# Nanobody variants against the sulfur carrier protein ThiS

The target is ThiS from Formicincola oecophyllae.

Target sequence: MPQRAETAPEAGGGHFILNGERYALPLGKAPLSLAQVLEALSVEPYQVATAHNGQFIPQGARKARMVRAGDRVEVIAPMQGG

Starting nanobody, numbered sequentially along the chain: QVQLQQSGGGLVQAGGSLRLSCAASGRTSSVRIMGWFRQAPGKEREFVGGIRFIGSLTTYADSVRGRFTISRDDAKATVYLQMNSLKPEDTAVYYCATNPRGFSLSSGSSYDIWGQGTQVTVSS

Predicted complex (target, then binder):
């Protein structure tokens, strides 16, 4: 009996954590880039900071940064009144 | 500018299934997420699950994970909540919502636009 509850990421749907919320990854679809995760949040890319698995990812690197099962993504917007 | 019309619901025995629908109309191009919430009598409204349209990213409350599934038909601007293995504890008025102000799908106070609600009753 395996110690891990899940198989390899491509064998089935996995999950990643986005700002503390657990999101299912669609079965059979290509992994999302960090840039595409930001599109899903409907935020302007230049208005946020992003971290992937504890590492800050600058805006220019987001398209190449893939999000996979088990990953953590943090998106941080500046506090402001409007 | 955006209206949400709900349909589905009703009475079902424990262990049964129902599918709820939430159809957006008006300026539907601005609808990029949909959250589902429920409120039982005398209880606070609670998050059930939600979907971000780009990437088809779904998340669920722990109490429904594995039993409920959210899907979307963007040709109809409609989001569905498939509820399987229903329990009496799932009895509530269910609401869909959109246009959140923050990044979280689960924060009900952040949503500006709500459907009218539909009753789901699960008998034992």
């Amino acid at each position: 009996m395996p110690q891990r509850a899940e198989t390899a990421p491509e064998a089935g749907g996995g999950h990643f954590i986005l700002n503390g919320e657990r999101y299912a990854l669609p079965l059979g679809k290509a992994p999302l880039s960090l840039a595409q995760v930001l599109e899903a949040l409907s935020v302007e890319p230049y208005q946020v900071a992003t971290a992937h698995n504890g590492q800050f990812i600058p805006q220019g690197a987001r398209k190449a940064r893939m999000v996979r099962a088990g990953d953590r993504v943090e998106v941080i917007a500046p506090m402001q009144g409007g | 500018q955006v209206q949400l019309q709900q349909s589905g619901g009703g009475l079902v025995q424990a262990g049964g299934s129902l599918r709820l629908s939430c159809a957006a109309s008006g300026r539907t191009s601005s609808v990029r997420i949909m959250g589902w919430f429920r409120q039982a009598p005398g209880k606070e409204r609670e998050f059930v699950g939600g979907i971000r349209f780009i990437g088809s990213l779904t998340t669920y409350a722990d109490s429904v994970r594995g039993r409920f599934t959210i899907s979307r038909d963007d040709a109809k601007a409609t989001v569905y909540l498939q509820m399987n293995s229903l329990k009496p504890e799932d009895t509530a008025v269910y609401y869909c919502a959109t246009n959140p102000r923050g990044f979280s799908l689960s924060s009900g106070s952040s949503y500006d636009i709500w459907g009218q609600g539909t009753q789901v009753t699960v008998s034992s």

All structures and outcomes described here come from computation, not from laboratory measurement.

## 1. Phe103 to Leu

The starting design serves as the first reference. Its Phe103, in CDR3, rests against target Leu41 and Val43. With Leu here, predicted binding is stronger, and the variant becomes the reference. Leu103 only brushes target Asn19, Glu21, Leu41, Val43 and Val75, so closer packing does not explain the gain. A smaller, non-aromatic side chain may be easier to accommodate.

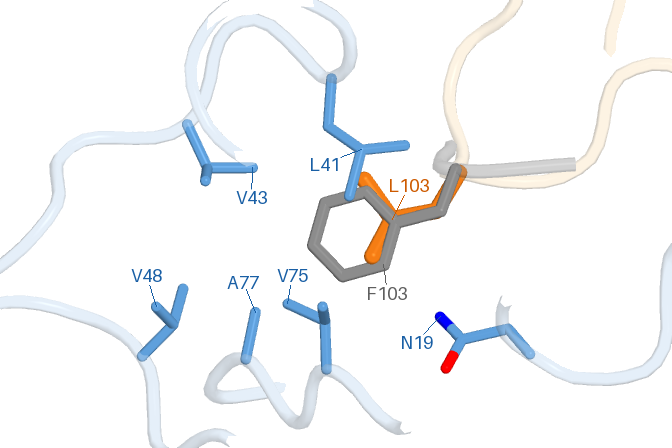
Phe103 to Leu near target Leu41, Val43 and Val75, with the old side chain gray, the new one orange and target residues blue. Dashes in these pictures mark polar contacts in a single prediction; the description keeps to bonds found in a majority of the models.

## 2. Gly55 to Tyr

Gly55, in CDR2, makes only slight contact with target Leu32. The Tyr variant ranks higher and is carried forward. Its ring lies against target Leu32, Gln36 and Glu39, and it hydrogen-bonds to Glu39. Reaching the target helix with a side chain probably helps in this design.

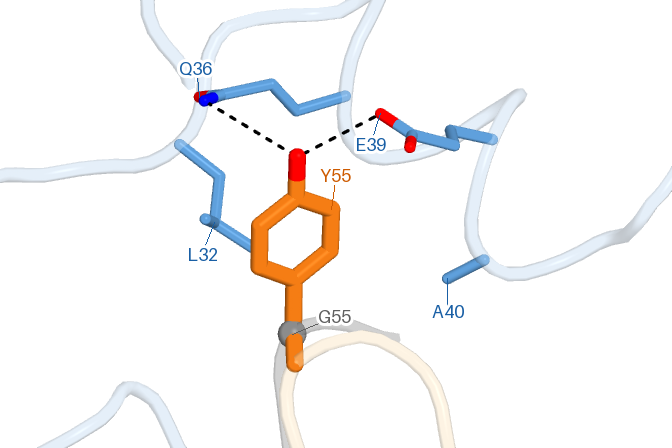
Gly55 to Tyr beside target Leu32, Gln36 and Glu39.

## 3. Tyr55 to His

His replaces the Tyr55 that contacts target Leu32, Gln36 and Glu39. Predicted binding is essentially unchanged, so Tyr stays. His55 still meets Leu32 and Gln36 and hydrogen-bonds to Glu39, suggesting that a smaller polar ring can do similar work.

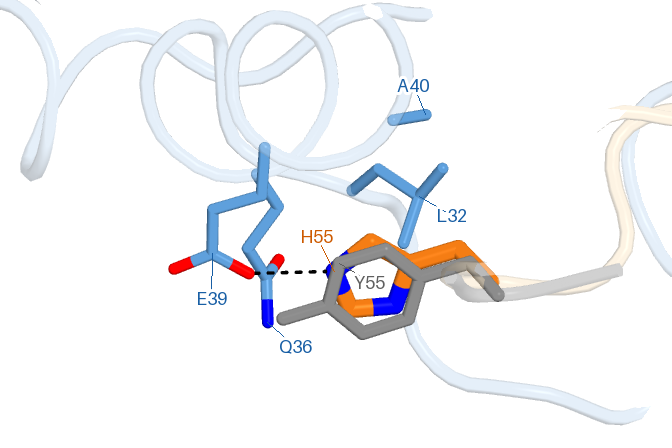
Tyr55 to His beside target Leu32, Gln36 and Glu39.

## 4. Arg32 to Lys

In the reference, Arg32 of CDR1 just grazes target Ser42. The Lys variant ranks about level and is not adopted. Lys32 keeps the positive charge and the same marginal contact, which probably leaves little to distinguish them.

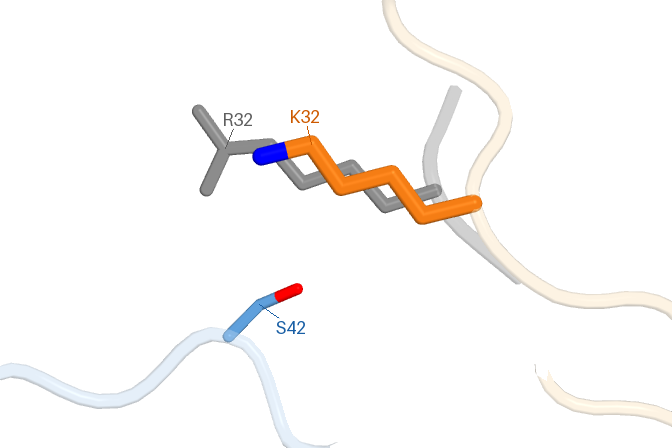
Arg32 to Lys near target Ser42.

## 5. Arg52 to Leu, Pro100 to Leu and Ser104 to Leu

Arg52, in CDR2, lies against target Tyr23, Ala40 and Leu41 and hydrogen-bonds to Tyr23. In CDR3, Pro100 has no stable target contact, while Ser104 hydrogen-bonds to target Glu21. With Leu at all three positions, the design is more likely to bind, by the model, and becomes the reference.

Both hydrogen bonds are lost. Leu52 meets the same three residues as Arg, Leu104 leans on target Asn19 and Glu21, and Leu100 makes no lasting contact. An uncharged side chain plausibly suits the largely nonpolar patch around position 52, but no single edit can be credited.

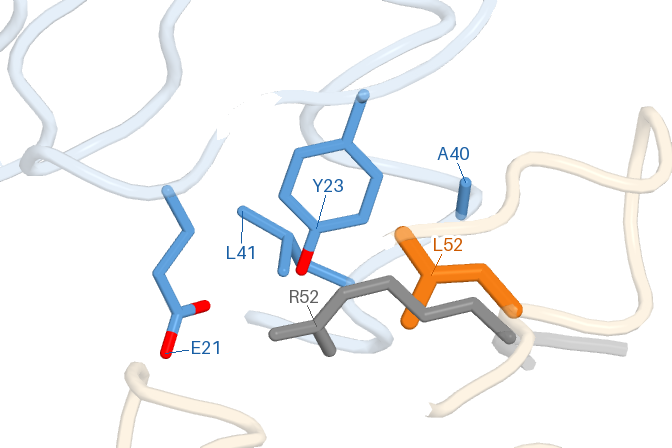
Arg52 to Leu among target Tyr23, Ala40 and Leu41.

## 6. Arg32 to Asp, Ile33 to Val and Leu57 to Phe

Arg32 now hydrogen-bonds to target Ser42, and its CDR1 neighbor Ile33 lightly touches target Ala40 and Leu41. Leu57, in CDR2, nestles among target Phe16, Tyr23, Pro26 and Leu32. The triple variant ranks lower and is set aside.

Asp32 keeps the bond to Ser42, Val33 loses steady contact, and Phe57 additionally reaches target Val37 and Ala40. Charge reversal or crowding by the ring could be responsible, but this variant cannot separate the edits.

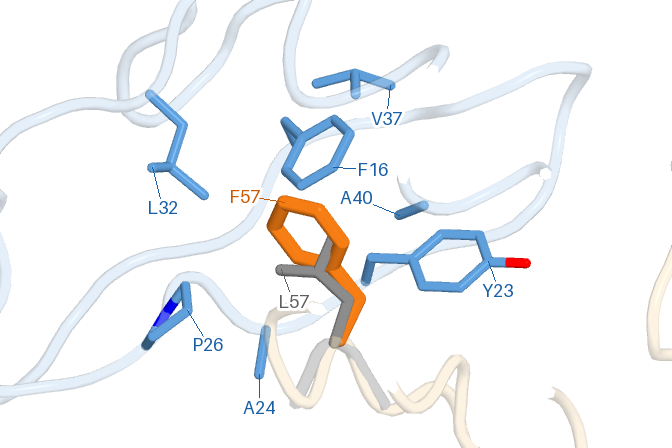
Leu57 to Phe among target Phe16, Tyr23, Pro26, Leu32, Val37 and Ala40.

## 7. Tyr55 to Gly

This edit removes a ring that lies along target Leu32, Gln36 and Glu39 and now hydrogen-bonds to the latter two. Predicted binding holds about steady, and the reference keeps Tyr.

Gly55 merely skims target Pro26 and Leu32. Elsewhere, binder Arg32 gains a salt bridge to target Glu39, and binder Ile33 settles against target Leu41. These contacts may compensate, and the earlier benefit of Tyr55 appears to depend on the surrounding sequence.

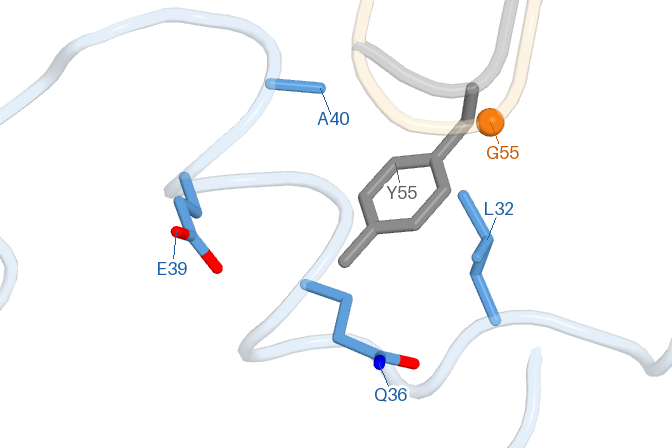
Tyr55 to Gly beside target Leu32, Gln36 and Glu39.

## 8. Leu52 to Arg, Leu104 to Phe and Leu105 to Thr

Leu52 contacts target Tyr23, Ala40 and Leu41, and Leu104 contacts target Asn19 and Glu21. Leu105, also in CDR3, rests on target Tyr23 and forms a backbone hydrogen bond to Glu21. The variant is far less likely to bind, by the model, and is dropped.

No reliable bound arrangement emerges, so new contacts cannot be assigned. Arg52 was tolerated in earlier designs, which suggests that the CDR3 edits or the combination contribute.

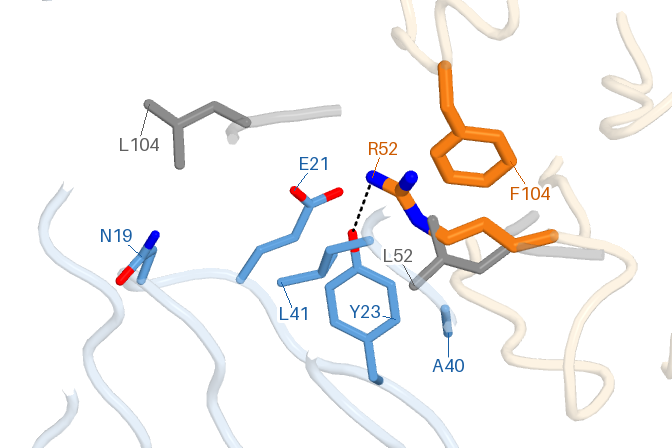
Leu52 to Arg and Leu104 to Phe, with target Asn19, Glu21, Tyr23, Ala40 and Leu41.

## 9. Leu57 to Lys

Leu57 sits in the hydrophobic pocket formed by target Phe16, Tyr23, Pro26 and Leu32. Lys makes predicted binding much weaker, so Leu is retained. The model cannot place this variant with confidence. The likely cause is the cost of burying a charge among nonpolar side chains.

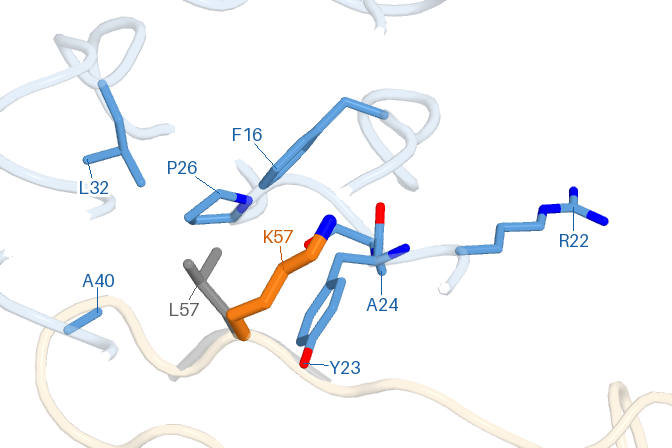
Leu57 to Lys, laid onto the earlier design's pose, near target Phe16, Tyr23, Pro26 and Leu32.

## 10. Leu52 to Ala, Tyr55 to Asn and Leu103 to Phe

Leu52 covers target Tyr23, Ala40 and Leu41, and Tyr55 engages target Leu32, Gln36 and Glu39. Leu103 now rests against target Val75. The variant ranks far lower, and the reference stands.

Its binding mode is uncertain. Ala52 would cover less nonpolar surface, and Phe103 undoes an earlier gain, but neither is isolated here. Losing the Tyr55 ring seems an insufficient explanation, since Gly was tolerated.

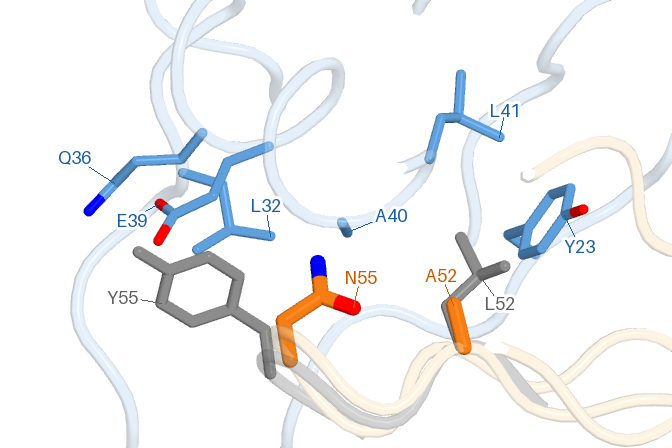
Tyr55 to Asn and Leu52 to Ala, laid onto the earlier design's pose, near target Tyr23, Gln36, Glu39 and Leu41.

## 11. Ile33 to Leu, Leu57 to Ile and Thr59 to Asp

Ile33 brushes target Ala40 and Leu41, while Leu57 occupies the pocket by target Phe16. Thr59, in CDR2, contacts target Tyr23 and hydrogen-bonds to the backbone of target Arg22. Predicted binding is far weaker, and none of the edits is kept.

The model finds no dependable pose. Ile57 branches closer to the backbone and may fit poorly, while Asp59 may disrupt the bond to Arg22. Their separate effects are unknown.

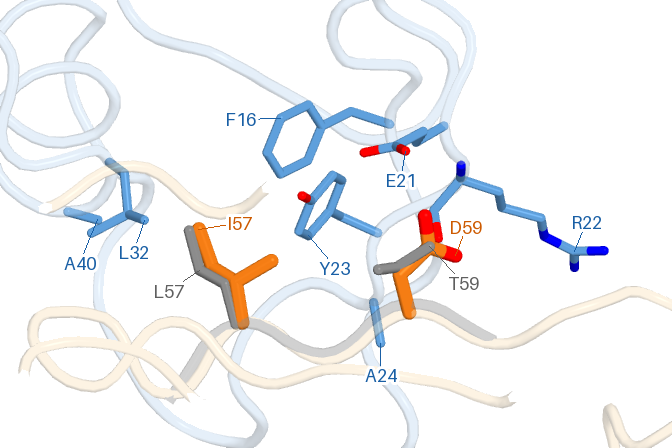
Leu57 to Ile and Thr59 to Asp, laid onto the earlier design's pose, near target Phe16, Arg22 and Tyr23.

## 12. Thr58 to Met

Thr58, in CDR2, pairs with target Ala24 through a hydrogen bond between their backbones. The Met variant ranks about the same, and Thr remains. The bond persists, probably because it does not involve the side chain.

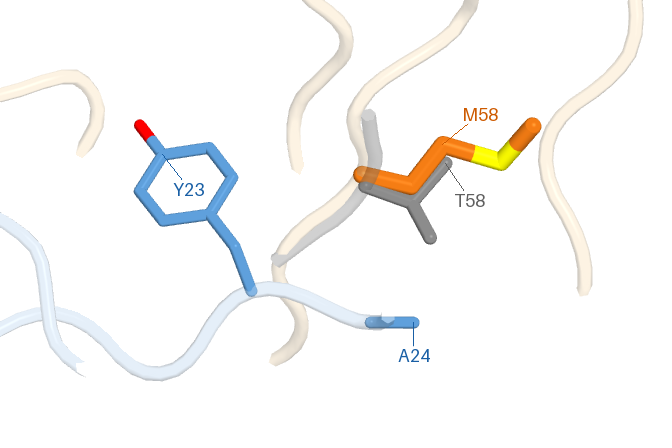
Thr58 to Met beside target Tyr23 and Ala24.

## 13. Ile33 to Thr

Ile33 has only glancing contact with target Ala40 and Leu41. With Thr, the design is about as likely to bind, by the model, and the reference is unchanged. Thr33 has no stable target contact, suggesting that Ile contributes little here.

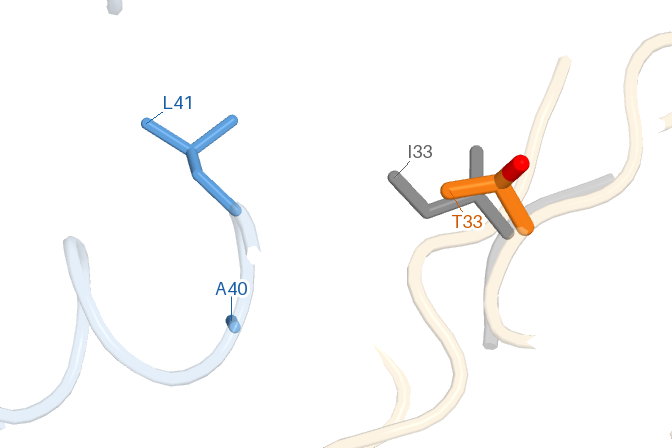
Ile33 to Thr near target Ala40 and Leu41.

## 14. Leu103 to Met

Leu103 lies against Val75 on a target strand. Met leaves predicted binding much as it was and is not carried forward. It contacts target Val43 and Ile76 as well as Val75, without evident benefit. The site seems to accept either aliphatic side chain, whereas the rigid Phe ring fared less well.

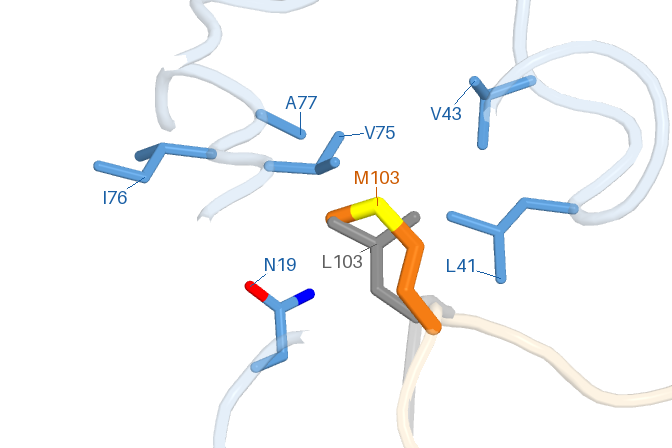
Leu103 to Met among target Val43, Val75 and Ile76.

## 15. Ile33 to Val

Val shortens the Ile33 side chain that grazes target Ala40 and Leu41. The ranking hardly moves, and Ile stays. Like Thr, Val loses steady contact at no apparent cost, so this edit is unlikely to explain the decline in variant 6 by itself.

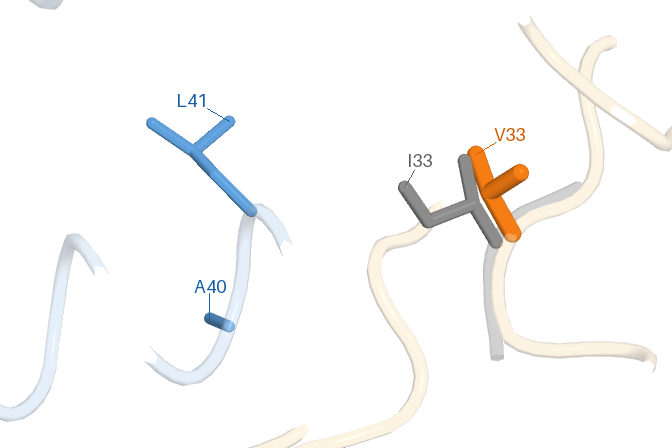
Ile33 to Val near target Ala40 and Leu41.

## 16. Leu52 to Phe, Tyr55 to Gln and Thr58 to Asn

All three positions lie in CDR2. Leu52 meets target Tyr23, Ala40 and Leu41, Tyr55 meets target Leu32, Gln36 and Glu39, and Thr58 bonds to the target Ala24 backbone. By the model, the variant is much less likely to bind, and it is discarded.

No trustworthy complex is predicted. Positions 55 and 58 each tolerated other single edits, so crowding by Phe52 is a plausible but unconfirmed cause.

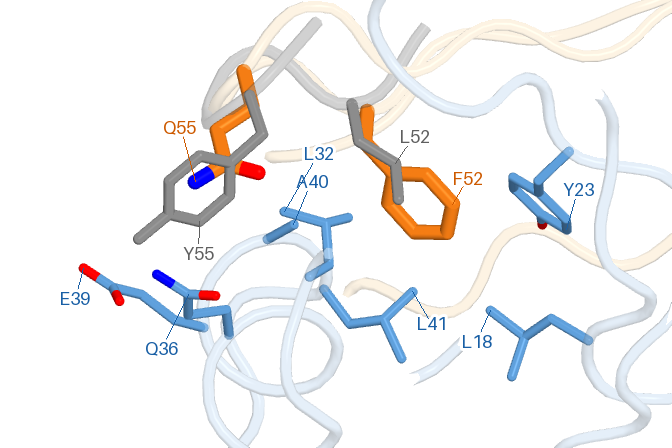
Tyr55 to Gln and Leu52 to Phe, with target Tyr23, Gln36, Glu39, Ala40 and Leu41.

## 17. Leu57 to Phe

Phe alone now replaces Leu57 among target Phe16, Tyr23, Pro26 and Leu32. Predicted binding is weaker, and Leu is kept. The ring retains those neighbors and adds target Val37 and Ala40, but its bulk probably strains the fit. This edit could account for the decline in variant 6.

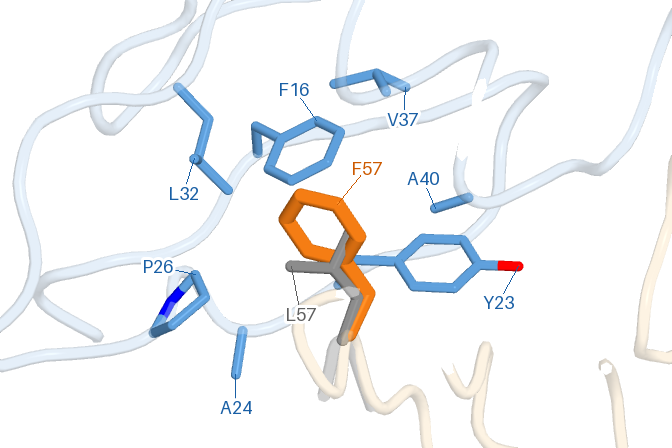
Leu57 to Phe among target Phe16, Tyr23, Pro26, Leu32, Val37 and Ala40.

## 18. Ser106 to Arg

Ser106, in CDR3, hydrogen-bonds to target Glu21 through both backbone and side chain. The Arg variant ranks far lower and is not adopted.

Arg106 lies against Glu21 and forms a salt bridge, but the serine's hydrogen bonds disappear. Binder Leu103 also loses its packing with target Val75, as does binder Leu104 with target Asn19 and Glu21. The long side chain probably displaces the loop, costing more than the charge pair returns.

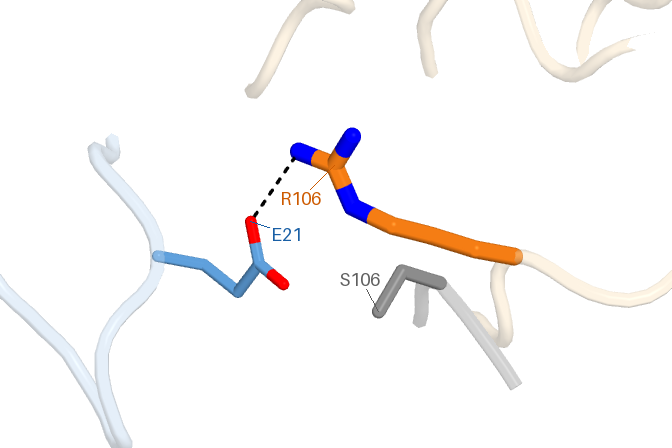
Ser106 to Arg beside target Glu21.

## Final design and what the target favors

The best design overall is variant 5, which combines Leu52, Tyr55, Leu100, Leu103 and Leu104. It ranks far higher than the starting nanobody, and its interface is predicted with confidence.

Final sequence: QVQLQQSGGGLVQAGGSLRLSCAASGRTSSVRIMGWFRQAPGKEREFVGGILFIYSLTTYADSVRGRFTISRDDAKATVYLQMNSLKPEDTAVYYCATNLRGLLLSSGSSYDIWGQGTQVTVSS

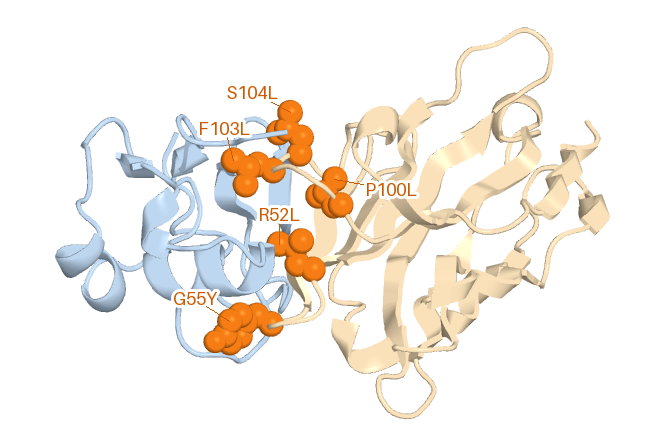
The final complex, with the target pale blue, the binder pale orange and side chains that differ from the start as orange spheres.

The predictions favor a binder that hydrogen-bonds along the target strand from Glu21 to Ala24 and covers the adjacent nonpolar surface with medium-sized aliphatic side chains. In CDR2, position 57 prefers Leu for the pocket of target Phe16, Tyr23, Pro26 and Leu32. Leu52 appears to suit target Tyr23, Ala40 and Leu41, although it was never tested alone. The backbone at position 58 and the small polar Thr59 hold the strand.

In CDR3, the predictions favor Leu or Met at 103, near target Val75, and a small hydrogen-bonding Ser at 106. Leu104 and Leu105 add packing around target Glu21 and Tyr23, though their individual value is untested. Binder positions 33, 55 and 58 tolerate some variety, and Lys can replace Arg32.

The edits to avoid, by the model, are Lys or Phe at 57, Phe at 103 and Arg at 106. An extra contact or salt bridge is not favored when it appears to disturb the existing fit.